# Mutating an antibody Fv against a bacterial bAvd-like domain-containing protein

The starting design is an antibody Fv that sits across a largely helical surface of a bacterial bAvd-like domain-containing protein. All structures and binding effects described here are computed, and none is measured.

Target: MEELPIINRAYEVYKSTADINNHLEKRWRYSLGISLENSVLSLLQELIMAKNAPKPIKASYLIKAQSHLEISVLKLRLFLELKIANETKIFQTQSKLAEIGRMLGGWIKSLNNA

Starting design: VH: EVQLVESGGGLIQPGGSLRLSCAASGLTLRDSLLSWVRQAPGKGLEWVSVILSLGSTHYADSVKGRFTISRDNSKNTLYLQMNSLRAEDTAVYYCARVFGSPYSWGQGTLVTVSS VL: DIQMTQSPSSLSASVGDRVTITCQASQDITFYLNWYQQKPGKAPKLLIYDASRLLTGVPSRFSGSGSGTDFTFTISSLQPEDIATYYCQQLDTDEWTFGQGTRLEIK

Backbone model:
Amino acid sequence: MEELPIINRAYEVYKSTADINNHLEKRWRYSLGISLENSVLSLLQELIMAKNAPKPIKASYLIKAQSHLEISVLKLRLFLELKIANETKIFQTQSKLAEIGRMLGGWIKSLNNA
Amino acid sequence: EVQLVESGGGLIQPGGSLRLSCAASGLTLRDSLLSWVRQAPGKGLEWVSVILSLGSTHYADSVKGRFTISRDNSKNTLYLQMNSLRAEDTAVYYCARVFGSPYSWGQGTLVTVSS
Amino acid sequence: DIQMTQSPSSLSASVGDRVTITCQASQDITFYLNWYQQKPGKAPKLLIYDASRLLTGVPSRFSGSGSGTDFTFTISSLQPEDIATYYCQQLDTDEWTFGQGTRLEIK
Repeated sequence: MEELPIINRAYEVYKSTADINNHLEKRWRYSLGISLENSVLSLLQELIMAKNAPKPIKASYLIKAQSHLEISVLKLRLFLELKIANETKIFQTQSKLAEIGRMLGGWIKSLNNA
Repeated sequence: EVQLVESGGGLIQPGGSLRLSCAASGLTLRDSLLSWVRQAPGKGLEWVSVILSLGSTHYADSVKGRFTISRDNSKNTLYLQMNSLRAEDTAVYYCARVFGSPYSWGQGTLVTVSS
Repeated sequence: DIQMTQSPSSLSASVGDRVTITCQASQDITFYLNWYQQKPGKAPKLLIYDASRLLTGVPSRFSGSGSGTDFTFTISSLQPEDIATYYCQQLDTDEWTFGQGTRLEIK
């Protein structure tokens, strides 16, 4: 079964965060690293809920997804500021999250117009 | 639409200096990473330099110590200062965004180093 | 720094042929690899990112695979407009090195 583009993009972000965390020092891996993975997984979960939800309640899941997306971007910024992860990988992951953000905005707008 | 426009190329003798500019429109340099890539006539692509979001800079070994990348966010412009130029630096120099949508390359500016 | 080695350096193929180009990294780059197409006199175009992800609008005959150090770019059925030079680029480190390129011609 073919998956929604936004969900595929969120899965790509999850793969990227797993790679970043695999290269963190142990003290960060089980604290900030797991925290980042959980935020990205929560984003993915809310998107799947929005896919499956009846139209009148899809927007509530998408708003939650937006919050998890913004927190994920902030956590990646913290990784940069603490210099605990590779800069190029962080920026690539933030760029993927920015694309998801544009897709989220479009999906929410489409629900308001219906 | 994103546009990247390189300028500052020309003919220079070995040992000389040039400064290349890449003017960006349709994107904000503060929020985007651009890099310099060059291509000698009839040859392949060679990555030259990048300046990352917190200001760290990275260079190809072939240009370290001679080239300096910088940016001016107020002018939305990326720069490459090229010193101690050599014949092997002869190339078309591109400004490029190679990850993060939208992906974009400029048309390039030719630098010729010849006596 | 990471060395990226493409094979072959050039090849000729007929329209409809399956074309395969390889790229080898000198160290593990996980999946952080781009593939580009460059036609004469033009700037390169991105076709594939993260080793296997097709950019929107790129024909489905193009594909990429691999991870670690060995990567493959495939054109499933060569078209006349696919005449170009193809490049890989690693983005695993802060030095974004290219392969030396593969020139593709039609027989």

Numbering is sequential along each chain. Antibody residues are labelled heavy or light, and all others belong to the target.

Heavy L33, L52, L54 and F99 cover the target's L80, E87, F91 and Q92, and heavy S56 hydrogen-bonds to E87. Light D94 and W96 hydrogen-bond to T88, and light Y32 to D19. Salt bridges join light D50 to K96, light R53 to E12 and light D92 to K89.

Each round mutates the current lead, initially this design. Mutations carry forward only when a variant becomes the lead.

## Round 1

With heavy D31M + light R53K, predicted affinity falls sharply. Heavy D31 has no stable contact in the lead, while light R53 pairs with E12. The variant cannot be placed reliably, so contacts do not explain the loss.

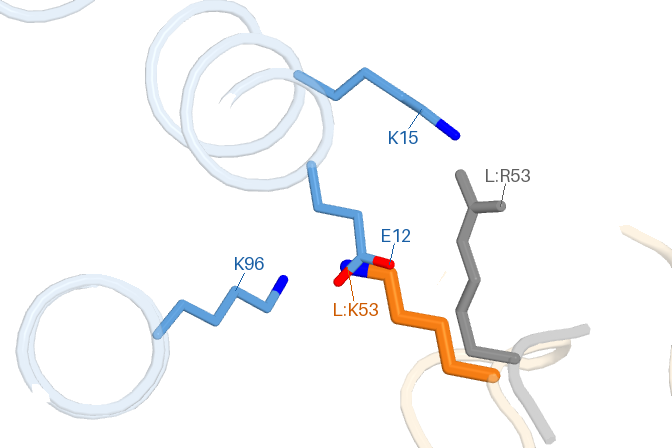
Light R53K, overlaid on the earlier pose near E12, K15 and K96, with the old side chain gray, the new one orange and target residues blue. Only one of the repeated predictions is pictured each time, with dashes for its possible hydrogen bonds; the text follows the consensus of the predictions, so the two can differ.

## Round 2

The modelled hold of heavy S32G + light F31D is far looser than the lead's. Of the original residues, only light F31 grazes the target, at K15 and S16. No dependable pose emerges, leaving the cause open.

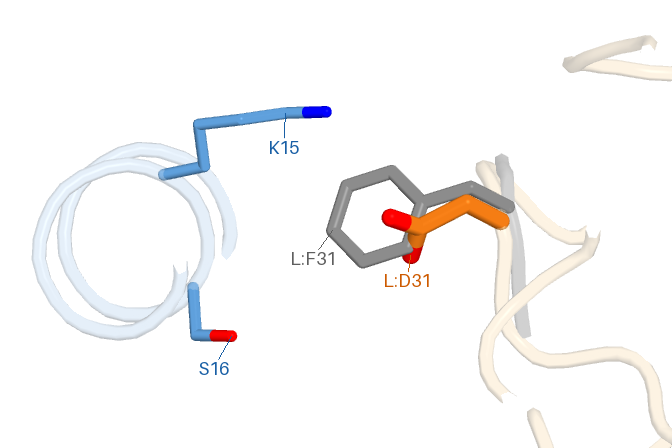
Light F31D, overlaid on the earlier pose near K15 and S16.

## Round 3

The sequence containing heavy L52F + light W96H is predicted to bind more tightly and becomes the current lead. Heavy F52 rests on both E87 and T88, where leucine reached only E87. Light H96 preserves tryptophan's hydrogen bond and packing with T88. Heavy L54 also gains contact with E81, and light L91 with T88. Fuller packing around T88 plausibly helps, though neither mutation is tested alone.

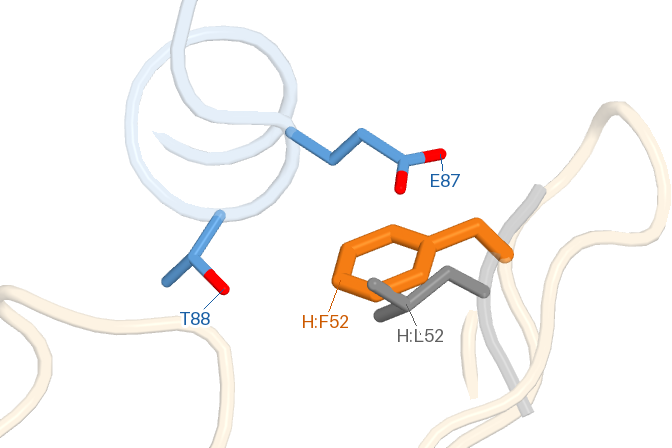
Heavy L52F beside E87 and T88.

## Round 4

Heavy F99D + light D94N: essentially no change in predicted binding. Light N94 replaces a like-charge approach to E87 with a hydrogen bond, while heavy D99 gives up the ring's packing on T88, F91 and Q92. The effects may cancel, and the lead stands.

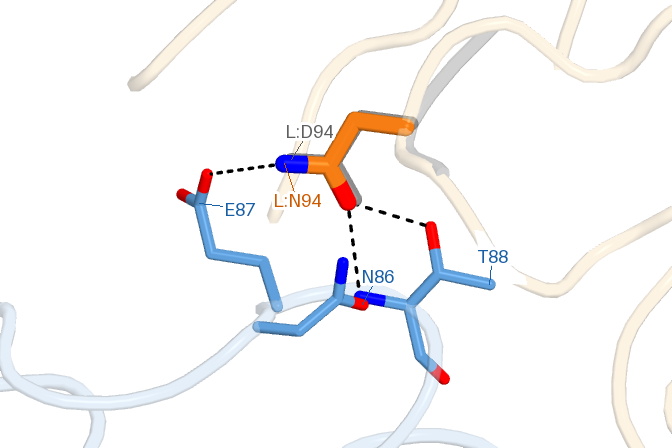
Light D94N beside N86, E87 and T88.

## Round 5

Computed affinity decreases with heavy L33Y + light Y32I + light R53K. Heavy Y33 still meets F91, and light K53 still pairs with E12. Light I32, however, loses tyrosine's hydrogen bond to D19 and only brushes D19, K89 and Q92, making it the likeliest cause.

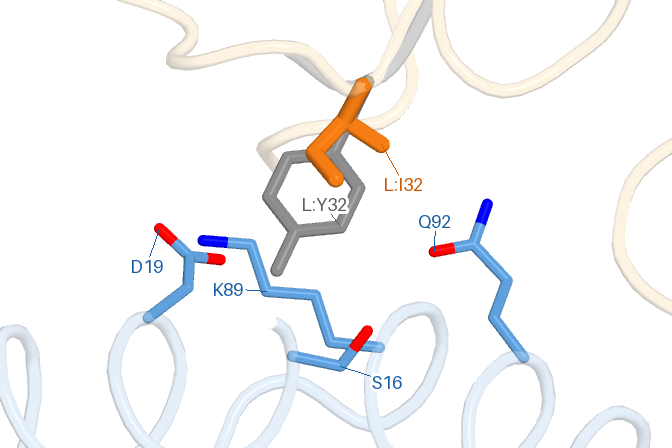
Light Y32I beside D19, K89 and Q92.

## Round 6

Against the current lead, light Y32L + light L91W has a much looser predicted hold. In the lead, light Y32 bonds to D19 and light L91 lies against T88. The variant has no trustworthy pose, so lost hydrogen bonding and crowding by tryptophan are only possibilities.

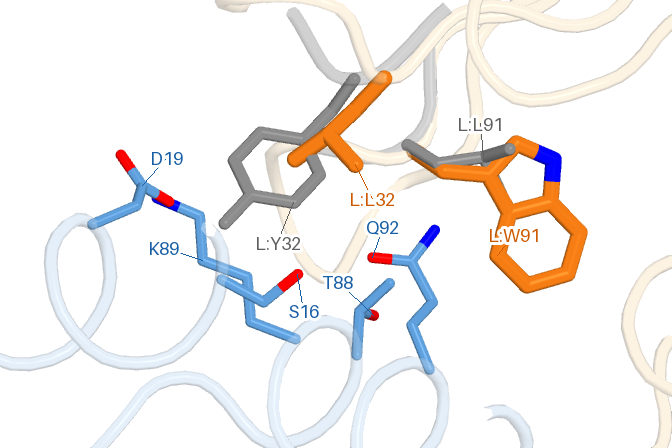
Light Y32L + light L91W near D19, T88, K89 and Q92.

## Round 7

The sequence with heavy F52H + light D92E + light T93P is expected to bind far more loosely. All three original residues contact the stretch from N86 to K89. Proline may distort the backbone through which light T93 bonds to T88, but the variant's placement is too uncertain to tell.

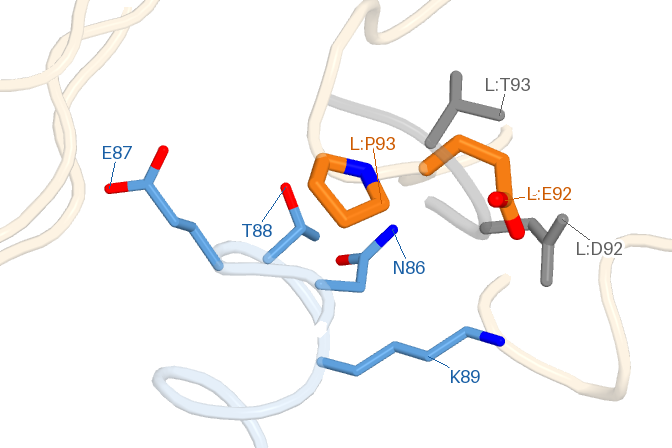
Light D92E + light T93P, overlaid on the earlier pose near N86, T88 and K89.

## Round 8

Heavy L54V + heavy S101F + light D50G: a worse predicted binder. The shorter heavy V54 no longer reaches L80 and E81, and light G50 forfeits the K96 salt bridge. These losses apparently outweigh heavy F101's new backbone hydrogen bond to S95 and packing on E99.

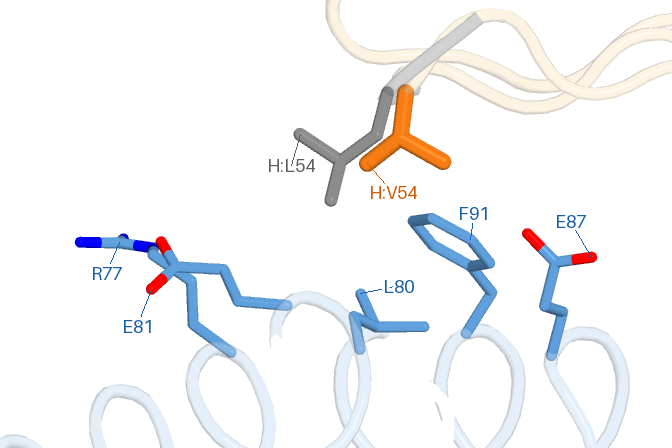
Heavy L54V near L80, E81 and E87.

## Round 9

Following heavy D31N + heavy S53R + light R53D, modelled affinity drops. Light D53 puts an acid beside E12 where a salt bridge stood. Heavy R53 gains contact with F91 but approaches the positive R77, and heavy N31 makes no lasting contact. Repulsion at both charged sites is a reasonable explanation.

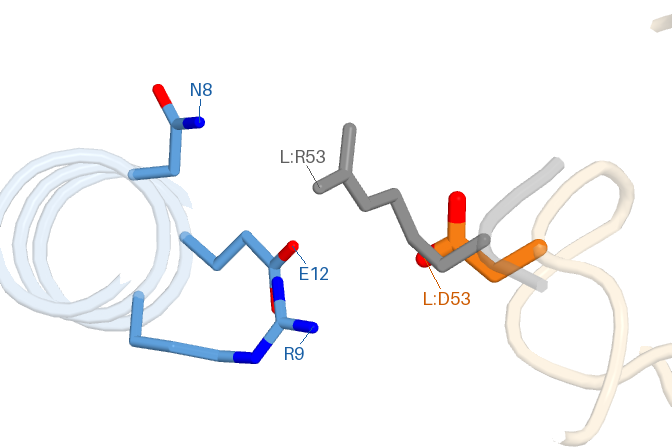
Light R53D near R9 and E12.

## Round 10

The heavy P102G + light R53N + light D94N variant has a firmer predicted hold and becomes the current lead. Light N94 again turns the like-charge approach to E87 into a hydrogen bond. Light N53 surrenders the E12 salt bridge but removes a positive charge near R9, and light Y49 now packs against E12.

Heavy position 102 makes no stable contact either way. Glycine may let its loop shift, since heavy G100 gains a backbone bond to S95 while heavy F99 leaves T88 and F91. The three contributions cannot be separated.

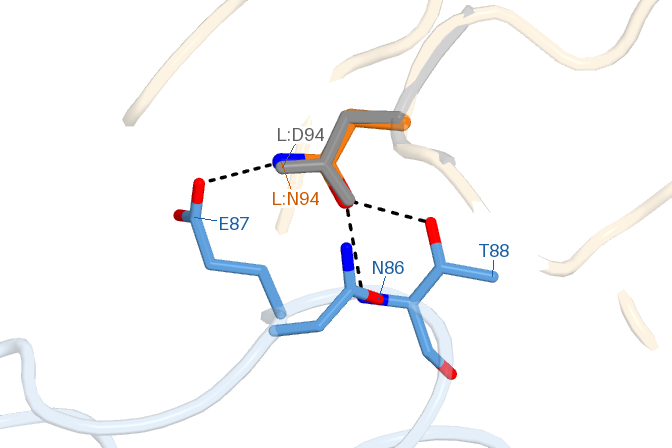
Light D94N beside N86, E87 and T88.

## Round 11

The sequence containing heavy V98Y + light D92N is predicted to bind about as tightly as the lead, and is dropped. Heavy Y98 adds Q92 to valine's contact with F91. Light N92 trades the K89 salt bridge for a hydrogen bond and removes an acid near D19, possibly an even exchange.

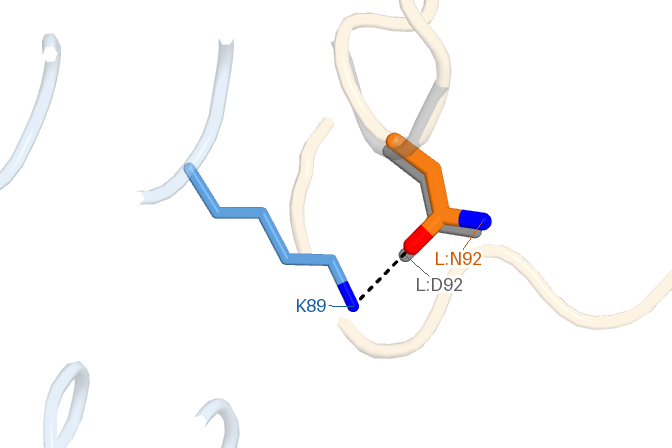
Light D92N beside K89.

## Round 12

Heavy L54T + light D92F: a better predicted binder, and the new lead. Heavy T54 exchanges packing on L80 for a hydrogen bond to E87. Light F92 loses both the K89 salt bridge and the like charge near D19, lying instead against H23 and K89. A ring may suit the histidine and lysine's aliphatic stem, although either mutation could supply the gain.

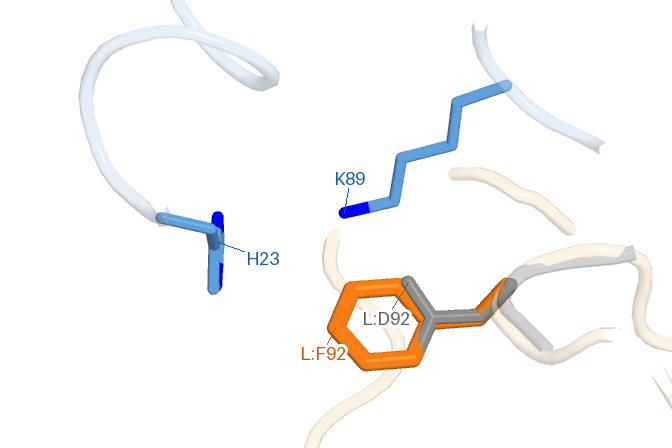
Light D92F beside H23 and K89.

## Round 13

Predicted affinity is roughly maintained with heavy S53T + heavy V98L, so the lead stays. These conservative changes preserve contact with F91 and Q92, respectively. Additional light-chain contacts with Q92 bring no evident benefit.

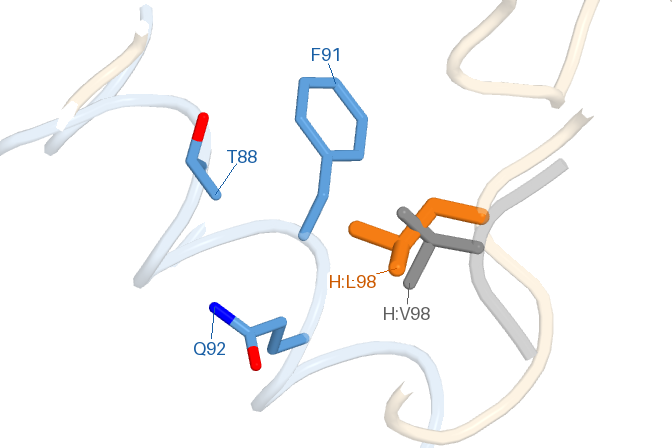
Heavy V98L near T88, F91 and Q92.

## Round 14

With heavy F52L + heavy S56Y, the computed hold is far looser than the lead's. Heavy L52 keeps E87 but loses T88 and F91, while heavy Y56 bonds to K83 instead of E87. Light N94 also loses its bond to N86. Together with round 3, this suggests that the phenylalanine matters, without isolating it.

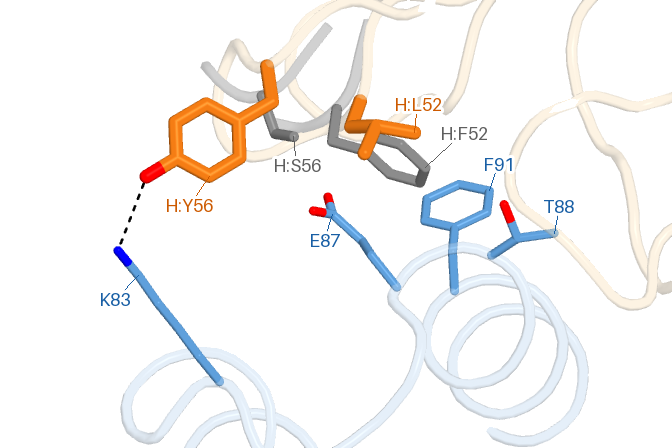
Heavy F52L + heavy S56Y near K83, E87, T88 and F91.

## Round 15

The sequence with heavy F52Y + light T30N + light F31Y is modelled as binding much more loosely. In the lead, heavy F52 covers E87, T88 and F91, light T30 bonds to D19, and light F31 rests on K15 and D19. Added hydroxyls might fit poorly, but without a reliable pose this is conjecture.

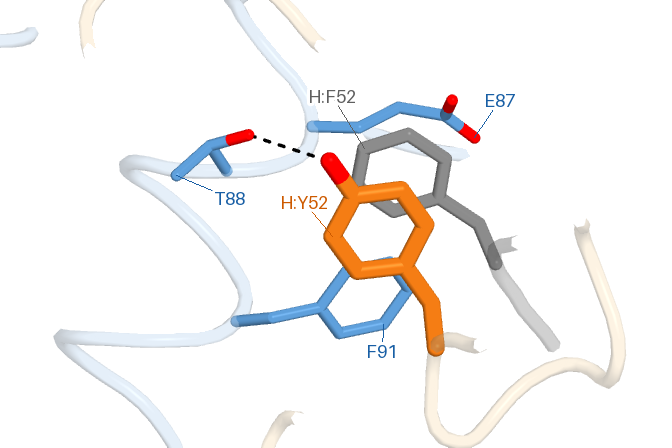
Heavy F52Y beside E87, T88 and F91.

## Round 16

Heavy S53L + light F31V: a far worse predicted binder. Heavy L53 retains contact with F91, but light V31 seems too short to replace the ring on K15 and D19. Hydrogen bonds from heavy G100 to S95 and light N94 to N86 also disappear, suggesting a wider disturbance.

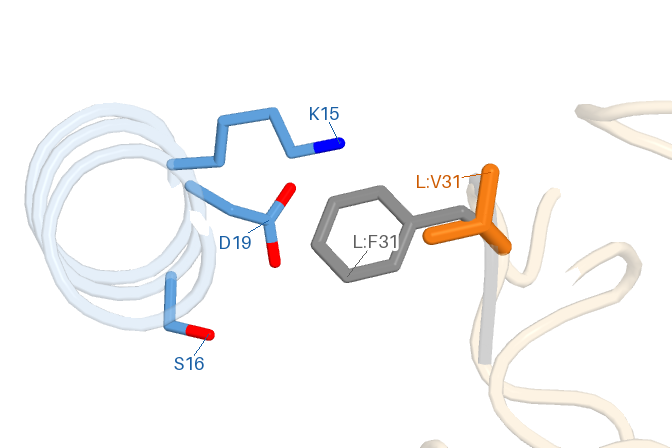
Light F31V near K15, S16 and D19.

## Round 17

Expected affinity falls steeply with heavy L33F + heavy G100L + light N94Y. In the lead, heavy L33 lies on T88 and F91, heavy G100 bonds to S95, and light N94 bonds to N86 and T88. Every replacement is bulkier, so crowding is plausible, but no credible pose is available to confirm it.

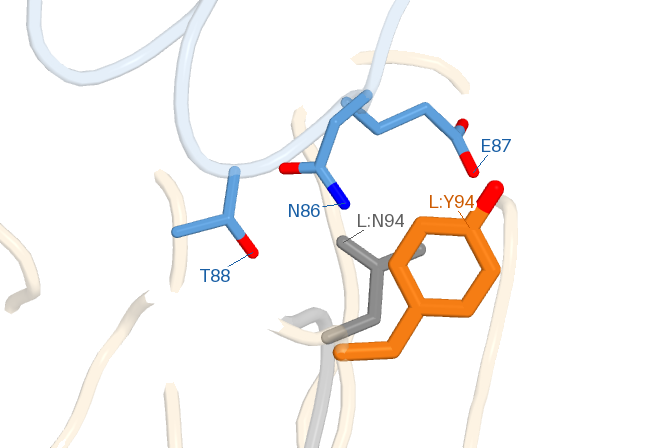
Light N94Y, overlaid on the earlier pose near N86, E87 and T88.

## Round 18

Judged against the current lead, heavy L33I + heavy S53W + light N53K has a far looser predicted hold. Heavy I33 keeps F91 but loses T88. Light K53 reaches E12 yet sits near the positive K15, and light Y49 loses its E12 contacts. Heavy W53's added packing on L80 apparently does not compensate.

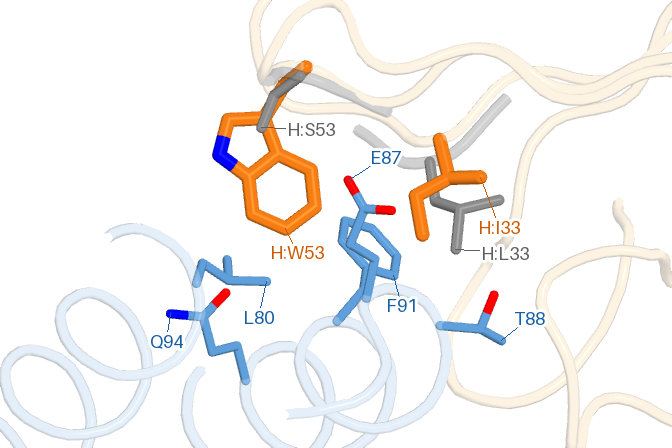
Heavy S53W + heavy L33I near L80, T88 and F91.

## The final design

The best design is the round 12 lead, predicted to bind far better than the start, with a confidently modelled interface. It carries heavy L52F + L54T + P102G and light R53N + D92F + D94N + W96H.

Final design: VH: EVQLVESGGGLIQPGGSLRLSCAASGLTLRDSLLSWVRQAPGKGLEWVSVIFSTGSTHYADSVKGRFTISRDNSKNTLYLQMNSLRAEDTAVYYCARVFGSGYSWGQGTLVTVSS VL: DIQMTQSPSSLSASVGDRVTITCQASQDITFYLNWYQQKPGKAPKLLIYDASNLLTGVPSRFSGSGSGTDFTFTISSLQPEDIATYYCQQLFTNEHTFGQGTRLEIK

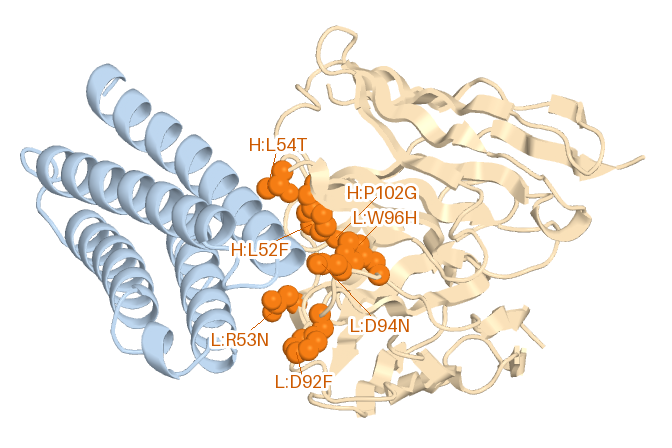
The final complex, with the target pale blue, the binder pale orange and side chains that differ from the start as orange spheres.

## What the target wants

Mutations always come in groups here, so single-position preferences are inferences.

Around N86, E87, T88 and F91, the predictions favor hydrophobic packing from heavy L33 and F52, surrounded by neutral hydrogen-bonding side chains: heavy T54 and S56, and light N94 and H96. Heavy position 53 does best small, and heavy G100 offers its backbone to S95.

Across K15, D19, H23 and K89, they favor the aromatic light F31, Y32 and F92, with hydroxyls from light T30 and Y32 bonding to D19. The salt bridge from light D50 to K96 persists, whereas those to E12 and K89, each made near a like charge, appear dispensable.

The predictions disfavor variants that put aliphatic residues at light 31 or 32, replace heavy F52, add bulk at heavy 33 or light 94, or introduce charge at position 53 of either chain.